# Side-chain edits in a nanobody designed against Doc toxin

Target, the bacterial death on curing (Doc) toxin: MILVWLPSADVTRYLQLDYIANDNPLAAIEQDIEIENQVDLLLEQPNMGRPGRVVTTRELVIGRTSFIVAYRIKNQRIEILRVLHGSQQWPKNMKAMLEVPKIDLQ

Starting nanobody: QVQLVESGGGMVQPGGSLRLSCAASGFTVSSSSMSWVRRAPGKGPEWVSYITSNIGYKLYADSVKGRFTISRDNAKNTLYLQMNSLKPEDTALYYCARPMDLRFSKGYWGQGTQVTVSS

Predicted structure:
């Protein structure tokens, strides 16, 4: 089984970290390390997240942060769909889950 | 087997530049978040810079922002730290690391590469 970060997850991960980094770059790094390390555990335990609010998804609560990672298991792939703050309005469906926000990546 | 080998350190005068390299083996550098960390004499580890996996979003400690640039070359499987406008307070042993490696206590640091900035 392989783990893949979809564009929607990469971009939302970027946006969450950029927001934190505006005030505290070291806090942003520490929280991103939590995201990376805990998401990588899914390779060992794909079902460790809870059943998600959007059908077919699962949710991994990232300990020591306020983040939740939405993912799915499809065709022997763990697909990371989105990085969400626990206080955000949740995507209504898979289309919204996979929506890629616009950013300028230099 | 995962291995990270730092190089490119040396002695420079204030205002000088150095580029550090971190050659990676046993994993693909772009598929993992990567850090530069430094340890000055008699001090604990200090985060310098960070680059995320895949998209490559870059973060810097306030003390180096605008002077240092983290980058990677996927073809060479190598992480870099370009250090410009060096100051005496940048004198330290510099290490690269993955997130998993950074969670370990002291003693999991490699050899590092020494940067010395003095007149």
């Amino acid at each position: 089984m392989i783990l893949v970060w979809l564009p929607s997850a990469d971009v939302t991960r970027y946006l969450q970290l950029d927001y934190i980094a505006n005030d505290n770059p070291l806090a942003a790094i520490e929280q991103d390390i939590e995201i990376e390390n805990q998401v990588d555990l899914l390779l060992e335990q794909p079902n460790m997240g809870r059943p998600g609010r959007v059908v077919t998804t699962r949710e991994l609560v990232i300990g020591r942060t306020s983040f939740i990672v939405a993912y799915r298991i499809k065709n022997q792939r763990i697909e990371i769909l989105r990085v969400l703050h626990g206080s955000q309005q949740w995507p209504k469906n898979m289309k919204a889950m996979l929506e890629v926000p616009k950013i300028d990546l230099q | 087997q995962v291995q990270l080998v730092e190089s490119g350190g040396g002695m420079v005068q204030p205002g000088g530049s150095l580029r550090l390299s971190c050659a990676a083996s046993g994993f693909t550098v772009s598929s993992s978040s990567m850090s530069w960390v430094r340890r000055a004499p008699g001090k604990g580890p200090e985060w310098v810079s960070y680059i995320t996996s895949n998209i490559g979003y870059k973060l810097y400690a306030d003390s180096v922002k605008g002077r240092f640039t983290i980058s990677r070359d996927n073809a060479k499987n190598t992480l870099y730290l370009q250090m410009n406008s060096l100051k005496p307070e940048d004198t330290a042993l510099y290490y690269c690391a993955r997130p998993m490696d950074l969670r370990f206590s002291k003693g999991y640091w490699g050899q590092g590469t020494q940067v010395t900035v003095s007149s």

## The site

Positions count from 1 along these sequences, not by Kabat or IMGT. The site is mostly helical. One stretch of the target presents D10, R13, Y14, L17 and D18, with W5 on a nearby strand and L105 in a loop. Another presents the hydrophobic L26, I29 and I33 among the polar E30, D32, E36 and N37.

The starting nanobody meets the first stretch with I55 and Y57 of CDR2. It covers the second with framework residue W47, Y50 and L59 of CDR2, and P99 of CDR3. All structures here are predicted, and designs are ranked by a computational score, not by experiment. Each trial is made from, and compared with, the best design so far.

## Trial 1: S33K

Binder S33, in CDR1, hydrogen-bonded to target R13 and E36 and also made a backbone hydrogen bond to E36. With lysine in its place, the design ranked better and became the running best.

K33 kept the backbone bond, lay against target I33 and E36, formed a salt bridge with E36 and hydrogen-bonded to N37. Binder L102 also came to rest on target E30. Lysine's long stem and charged tip probably suit this border between hydrophobic and acidic surface.

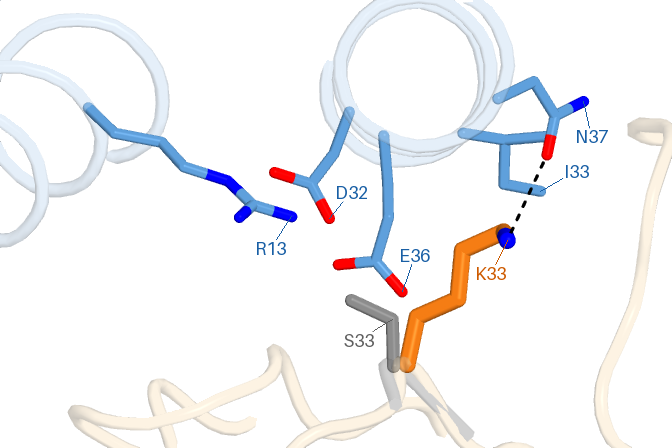
S33K with target R13, D32, I33, E36 and N37; in all close-ups the old side chain is gray, the new one orange and target residues blue. Each close-up shows one of several predicted models, with close polar atoms joined by dashes; some don't hold up in repeat predictions, and the text doesn't count them.

## Trial 2: T52S

Binder T52, in CDR2, only grazed target L17 and D32. Changing it to serine removes a single methyl group, and the variant ranked far worse.

S52 grazed the same residues, but packing disappeared elsewhere: binder Y50 on target I33, binder N54 on target D10, and binder I55 on target L105. Threonine's branched side chain may hold CDR2 in shape, which would make it important despite its slight contact.

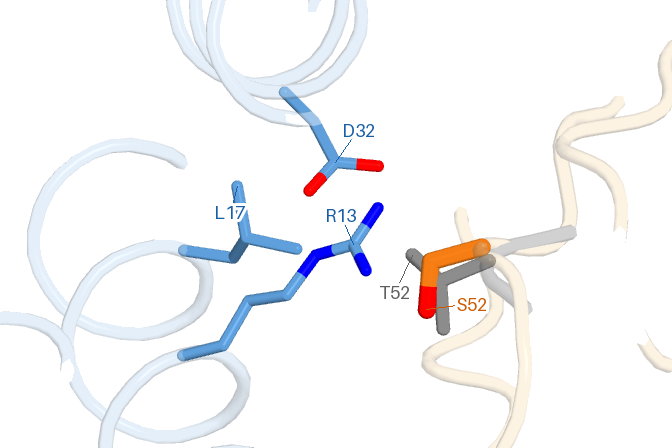
T52S beside target R13, L17 and D32.

## Trial 3: K33V, Y57F and L102S

This variant changes all three CDRs. Binder K33 had its salt bridge to target E36; binder Y57 packed on target Y14, L17 and D18 and hydrogen-bonded to D18; and binder L102 lay on target L26, I29 and E30. The combination ranked better and was carried forward.

V33 kept only packing on target E36, F57 preserved the ring's packing without the hydrogen bond, and S102 touched only target E30. These losses do not explain the rise, and no single edit can be given the credit.

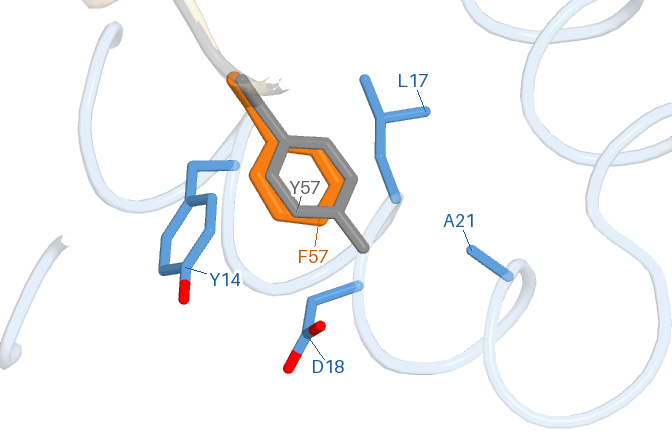
Y57F with target Y14, L17, D18 and A21.

## Trial 4: N54V

Binder N54, in CDR2, rested against target W5 and D10 and hydrogen-bonded to D10. Substituting valine gave a design that ranked worse.

V54 still touched D10, but the hydrogen bond and the packing on W5 were gone. A short hydrocarbon side chain offers a carboxylate no polar partner, which probably contributed to the drop.

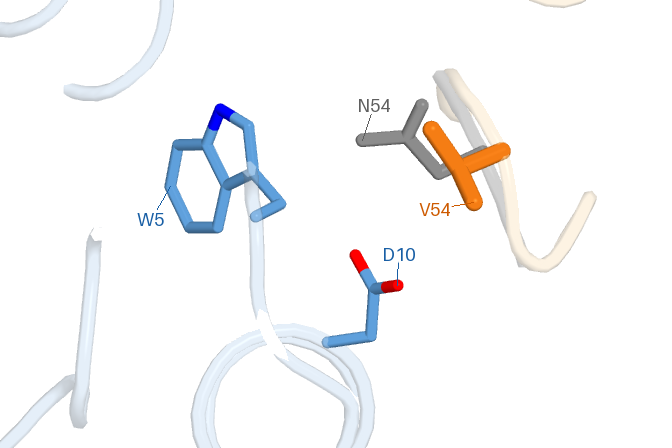
N54V next to target W5 and D10.

## Trial 5: N54R

The same asparagine, with its packing on target W5 and hydrogen bond to D10, was next replaced by arginine. This design ranked better and took the lead.

R54 packed on both target residues and formed a salt bridge with D10. It also sat near the positive charge of target R13, but pairing with the aspartate apparently outweighed any repulsion.

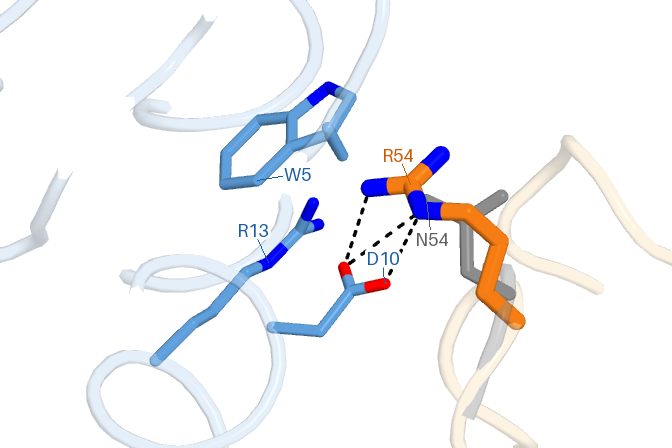
N54R among target W5, D10 and R13.

## Trial 6: Y50M

Binder Y50, in CDR2, lay across target I29, D32 and I33 and hydrogen-bonded to D32. With methionine there, the variant ranked far worse.

The prediction could not place this nanobody reliably, so no new contacts can be assigned. Methionine is flexible and lacks both the flat ring and the hydroxyl, either of which may help anchor the binder.

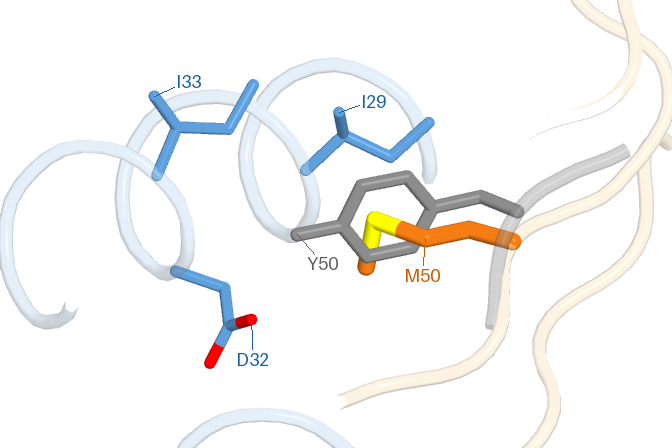
Y50M with target I29, D32 and I33.

## Trial 7: F57S

In the running best, the CDR2 ring of binder F57 covered target Y14, L17, D18 and A21. The serine variant ranked worse.

S57 reached only Y14, although binder L59 picked up contact with target A21. Serine is probably too small and polar to cover this largely hydrophobic face of the helix.

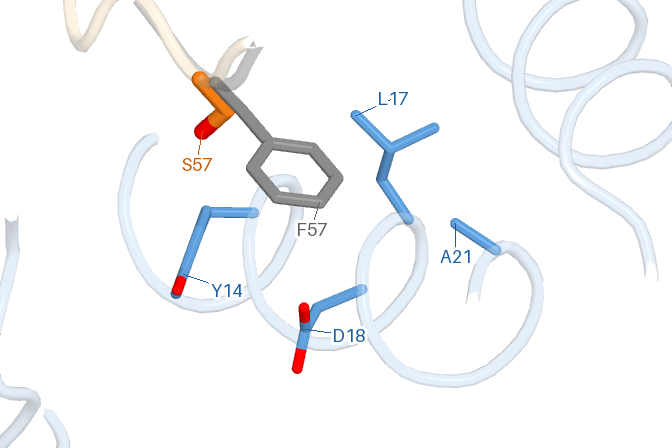
F57S against target Y14, L17, D18 and A21.

## Trial 8: P99V

Binder P99, in CDR3, packed against target I33. Exchanged for valine, it gave a design that ranked far worse.

V99 hardly reached I33, despite being hydrophobic and similar in size. Proline's ring restricts the backbone, so it may both supply the contact and set the path of CDR3.

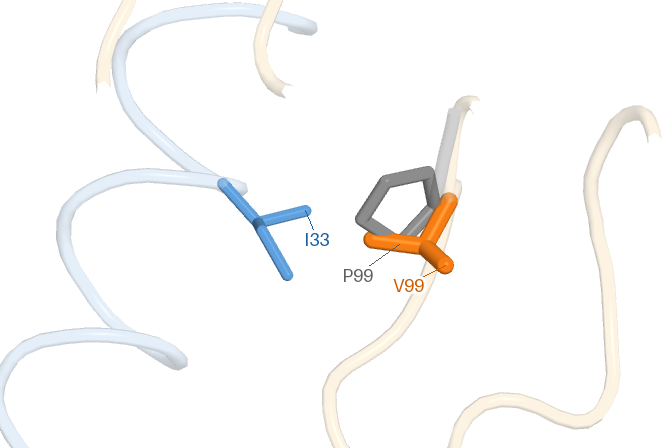
P99V beside target I33.

## Trial 9: R54L

Binder R54 packed on target W5 and D10 and paired its charge with D10. The leucine variant ranked far worse.

L54 retained the packing but could form no salt bridge, and neighboring binder I55 lost contact with target Y14. Together with the valine result, this suggests that filling the space is insufficient: position 54 favors a polar partner for D10.

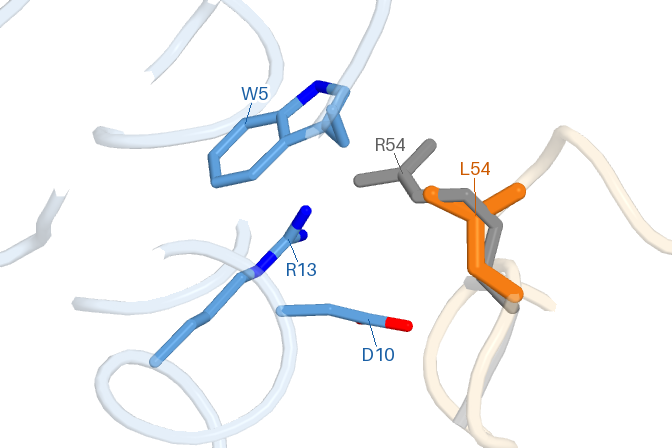
R54L with target W5, D10 and R13.

## Trial 10: R54G, I55T and M100G

Before these edits, binder R54 held the salt bridge to target D10, and binder I55 packed on target D10, Y14 and L105. In CDR3, M100 made a backbone hydrogen bond to target N37. The triple variant ranked far worse.

No dependable pose emerged. Two glycines could loosen the loops, while threonine reduces hydrophobic surface, but the separate effects cannot be told apart.

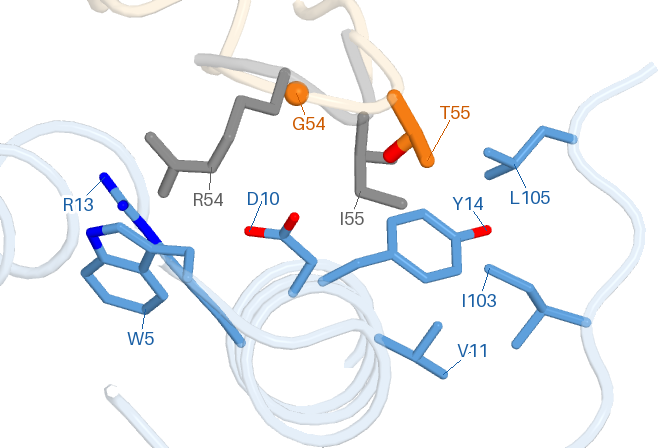
I55T and R54G, with the variant laid onto the earlier design's pose, beside target W5, D10, V11, R13, Y14, I103 and L105.

## Trial 11: L59Y

Binder L59, in CDR2, sat against target I29. Enlarged to tyrosine, it gave a design that ranked worse.

Y59 touched target A21 instead. Binder I55 also lost its packing on target L105, as did binder F57 on target D18. The ring may fit poorly in leucine's space and nudge the rest of CDR2.

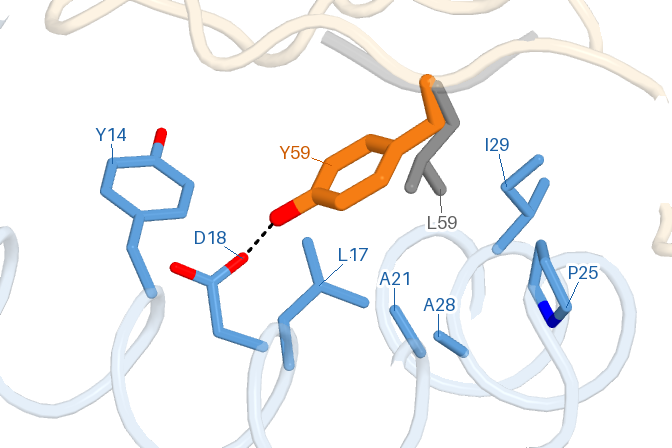
L59Y amid target Y14, L17, D18, A21, P25, A28 and I29.

## Trial 12: Y50F, R54T and F57N

These CDR2 edits remove Y50's hydroxyl, a partner for target D32; R54's charge, paired with target D10; and F57's ring, spread over target Y14, L17, D18 and A21. The design ranked far worse.

Its placement on the target was too uncertain to yield contacts. Other substitutions for R54 and F57 had already lowered the rank, so this result does not establish that the Y50 hydroxyl is required.

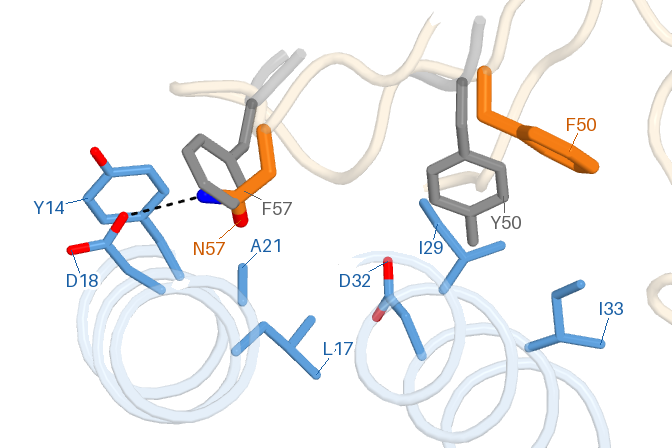
F57N and Y50F with target Y14, L17, D18, A21, I29, D32 and I33.

## Trial 13: I55V

Binder I55 nestled against target D10, Y14 and L105. Valine is one carbon shorter, and the variant ranked worse.

V55 touched the same residues, so the contacts alone do not explain the change. Isoleucine may simply fill the space more completely.

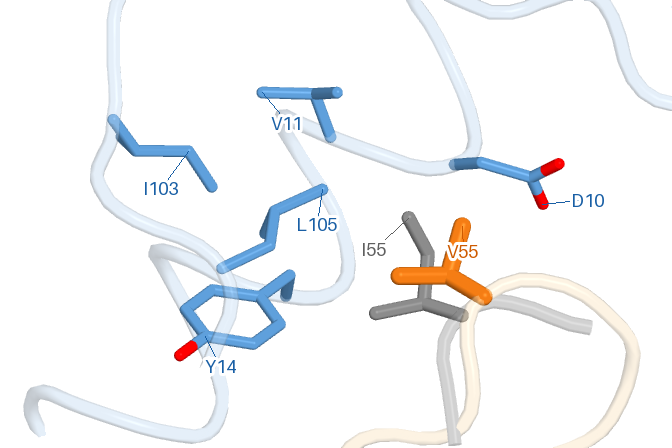
I55V among target D10, V11, Y14, I103 and L105.

## Trial 14: Y50V

Binder Y50, which spanned target I29, D32 and I33 and hydrogen-bonded to D32, was this time changed to valine. The design ranked far worse.

As with methionine, the prediction settled on no trustworthy pose. That both aliphatic replacements behaved alike suggests that hydrophobicity alone cannot stand in for tyrosine's shape and polar tip.

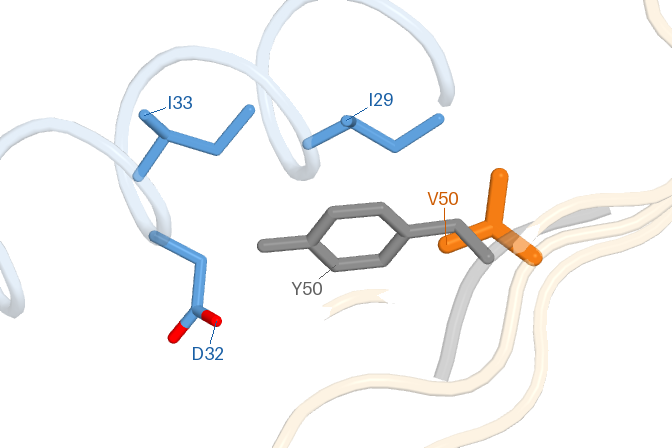
Y50V next to target I29, D32 and I33.

## Trial 15: M100Q

Binder M100, in CDR3, met target N37 through a backbone hydrogen bond. The glutamine variant ranked about the same, leaving the running best in place.

Q100 made the same bond. A main-chain interaction can survive a change of side chain, which probably explains the tolerance.

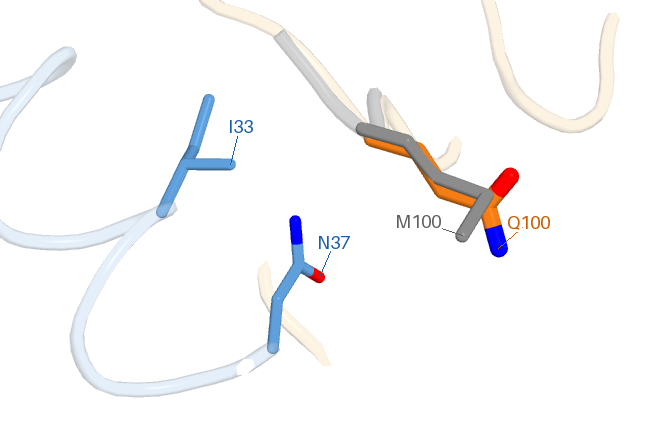
M100Q with target I33 and N37.

## Trial 16: S102G

Binder S102, in CDR3, rested on target E30. With glycine there, the design ranked far worse.

G102 only brushed target I33 and N37, while binder F104 gained packing on I33. Binder M100 lost its backbone bond to target N37, and binder R54 its packing on target D10. Glycine's backbone freedom may have let CDR3 rearrange, with effects reaching across the interface.

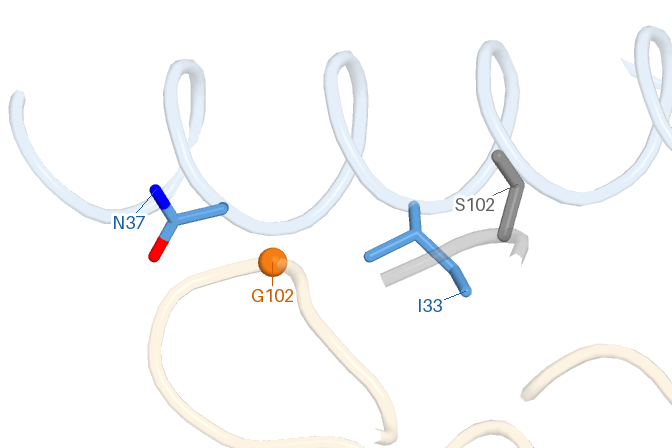
S102G, with the old binder laid onto the new pose, beside target I33 and N37.

## The final design

The best design overall came from trial 5 and differs from the start by S33V, N54R, Y57F and L102S. It ranked far better than the start, and its interface is predicted with moderate confidence.

Final nanobody: QVQLVESGGGMVQPGGSLRLSCAASGFTVSSSVMSWVRRAPGKGPEWVSYITSRIGFKLYADSVKGRFTISRDNAKNTLYLQMNSLKPEDTALYYCARPMDSRFSKGYWGQGTQVTVSS

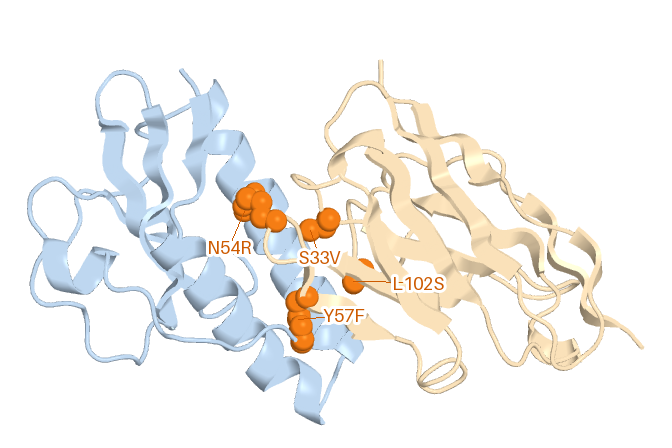
The whole final complex, with the target pale blue, the binder pale orange and side chains that differ from the start as orange spheres.

## What this target wants from a binder

CDR2 carries most of the interface. The predictions favor tyrosine at binder position 50, over target I29, D32 and I33, and an aromatic ring at 57, over target Y14 and L17. Position 54 does best with a partner for target D10, arginine ranking above asparagine. Aliphatic side chains need the appropriate size, with isoleucine preferred at 55 and leucine at 59. Binder W47 covers target P25, L26 and I29 but was never varied.

The predictions also favor keeping binder T52 and P99, probably for loop shape. Binder position 100 accepts methionine or glutamine, and lysine outranked serine at 33, while V33 and S102 entered only in combination with F57. The changes to avoid are a nonpolar residue at 54, loss of the ring at 50 or 57, a bulky ring at 59 and glycine at 102.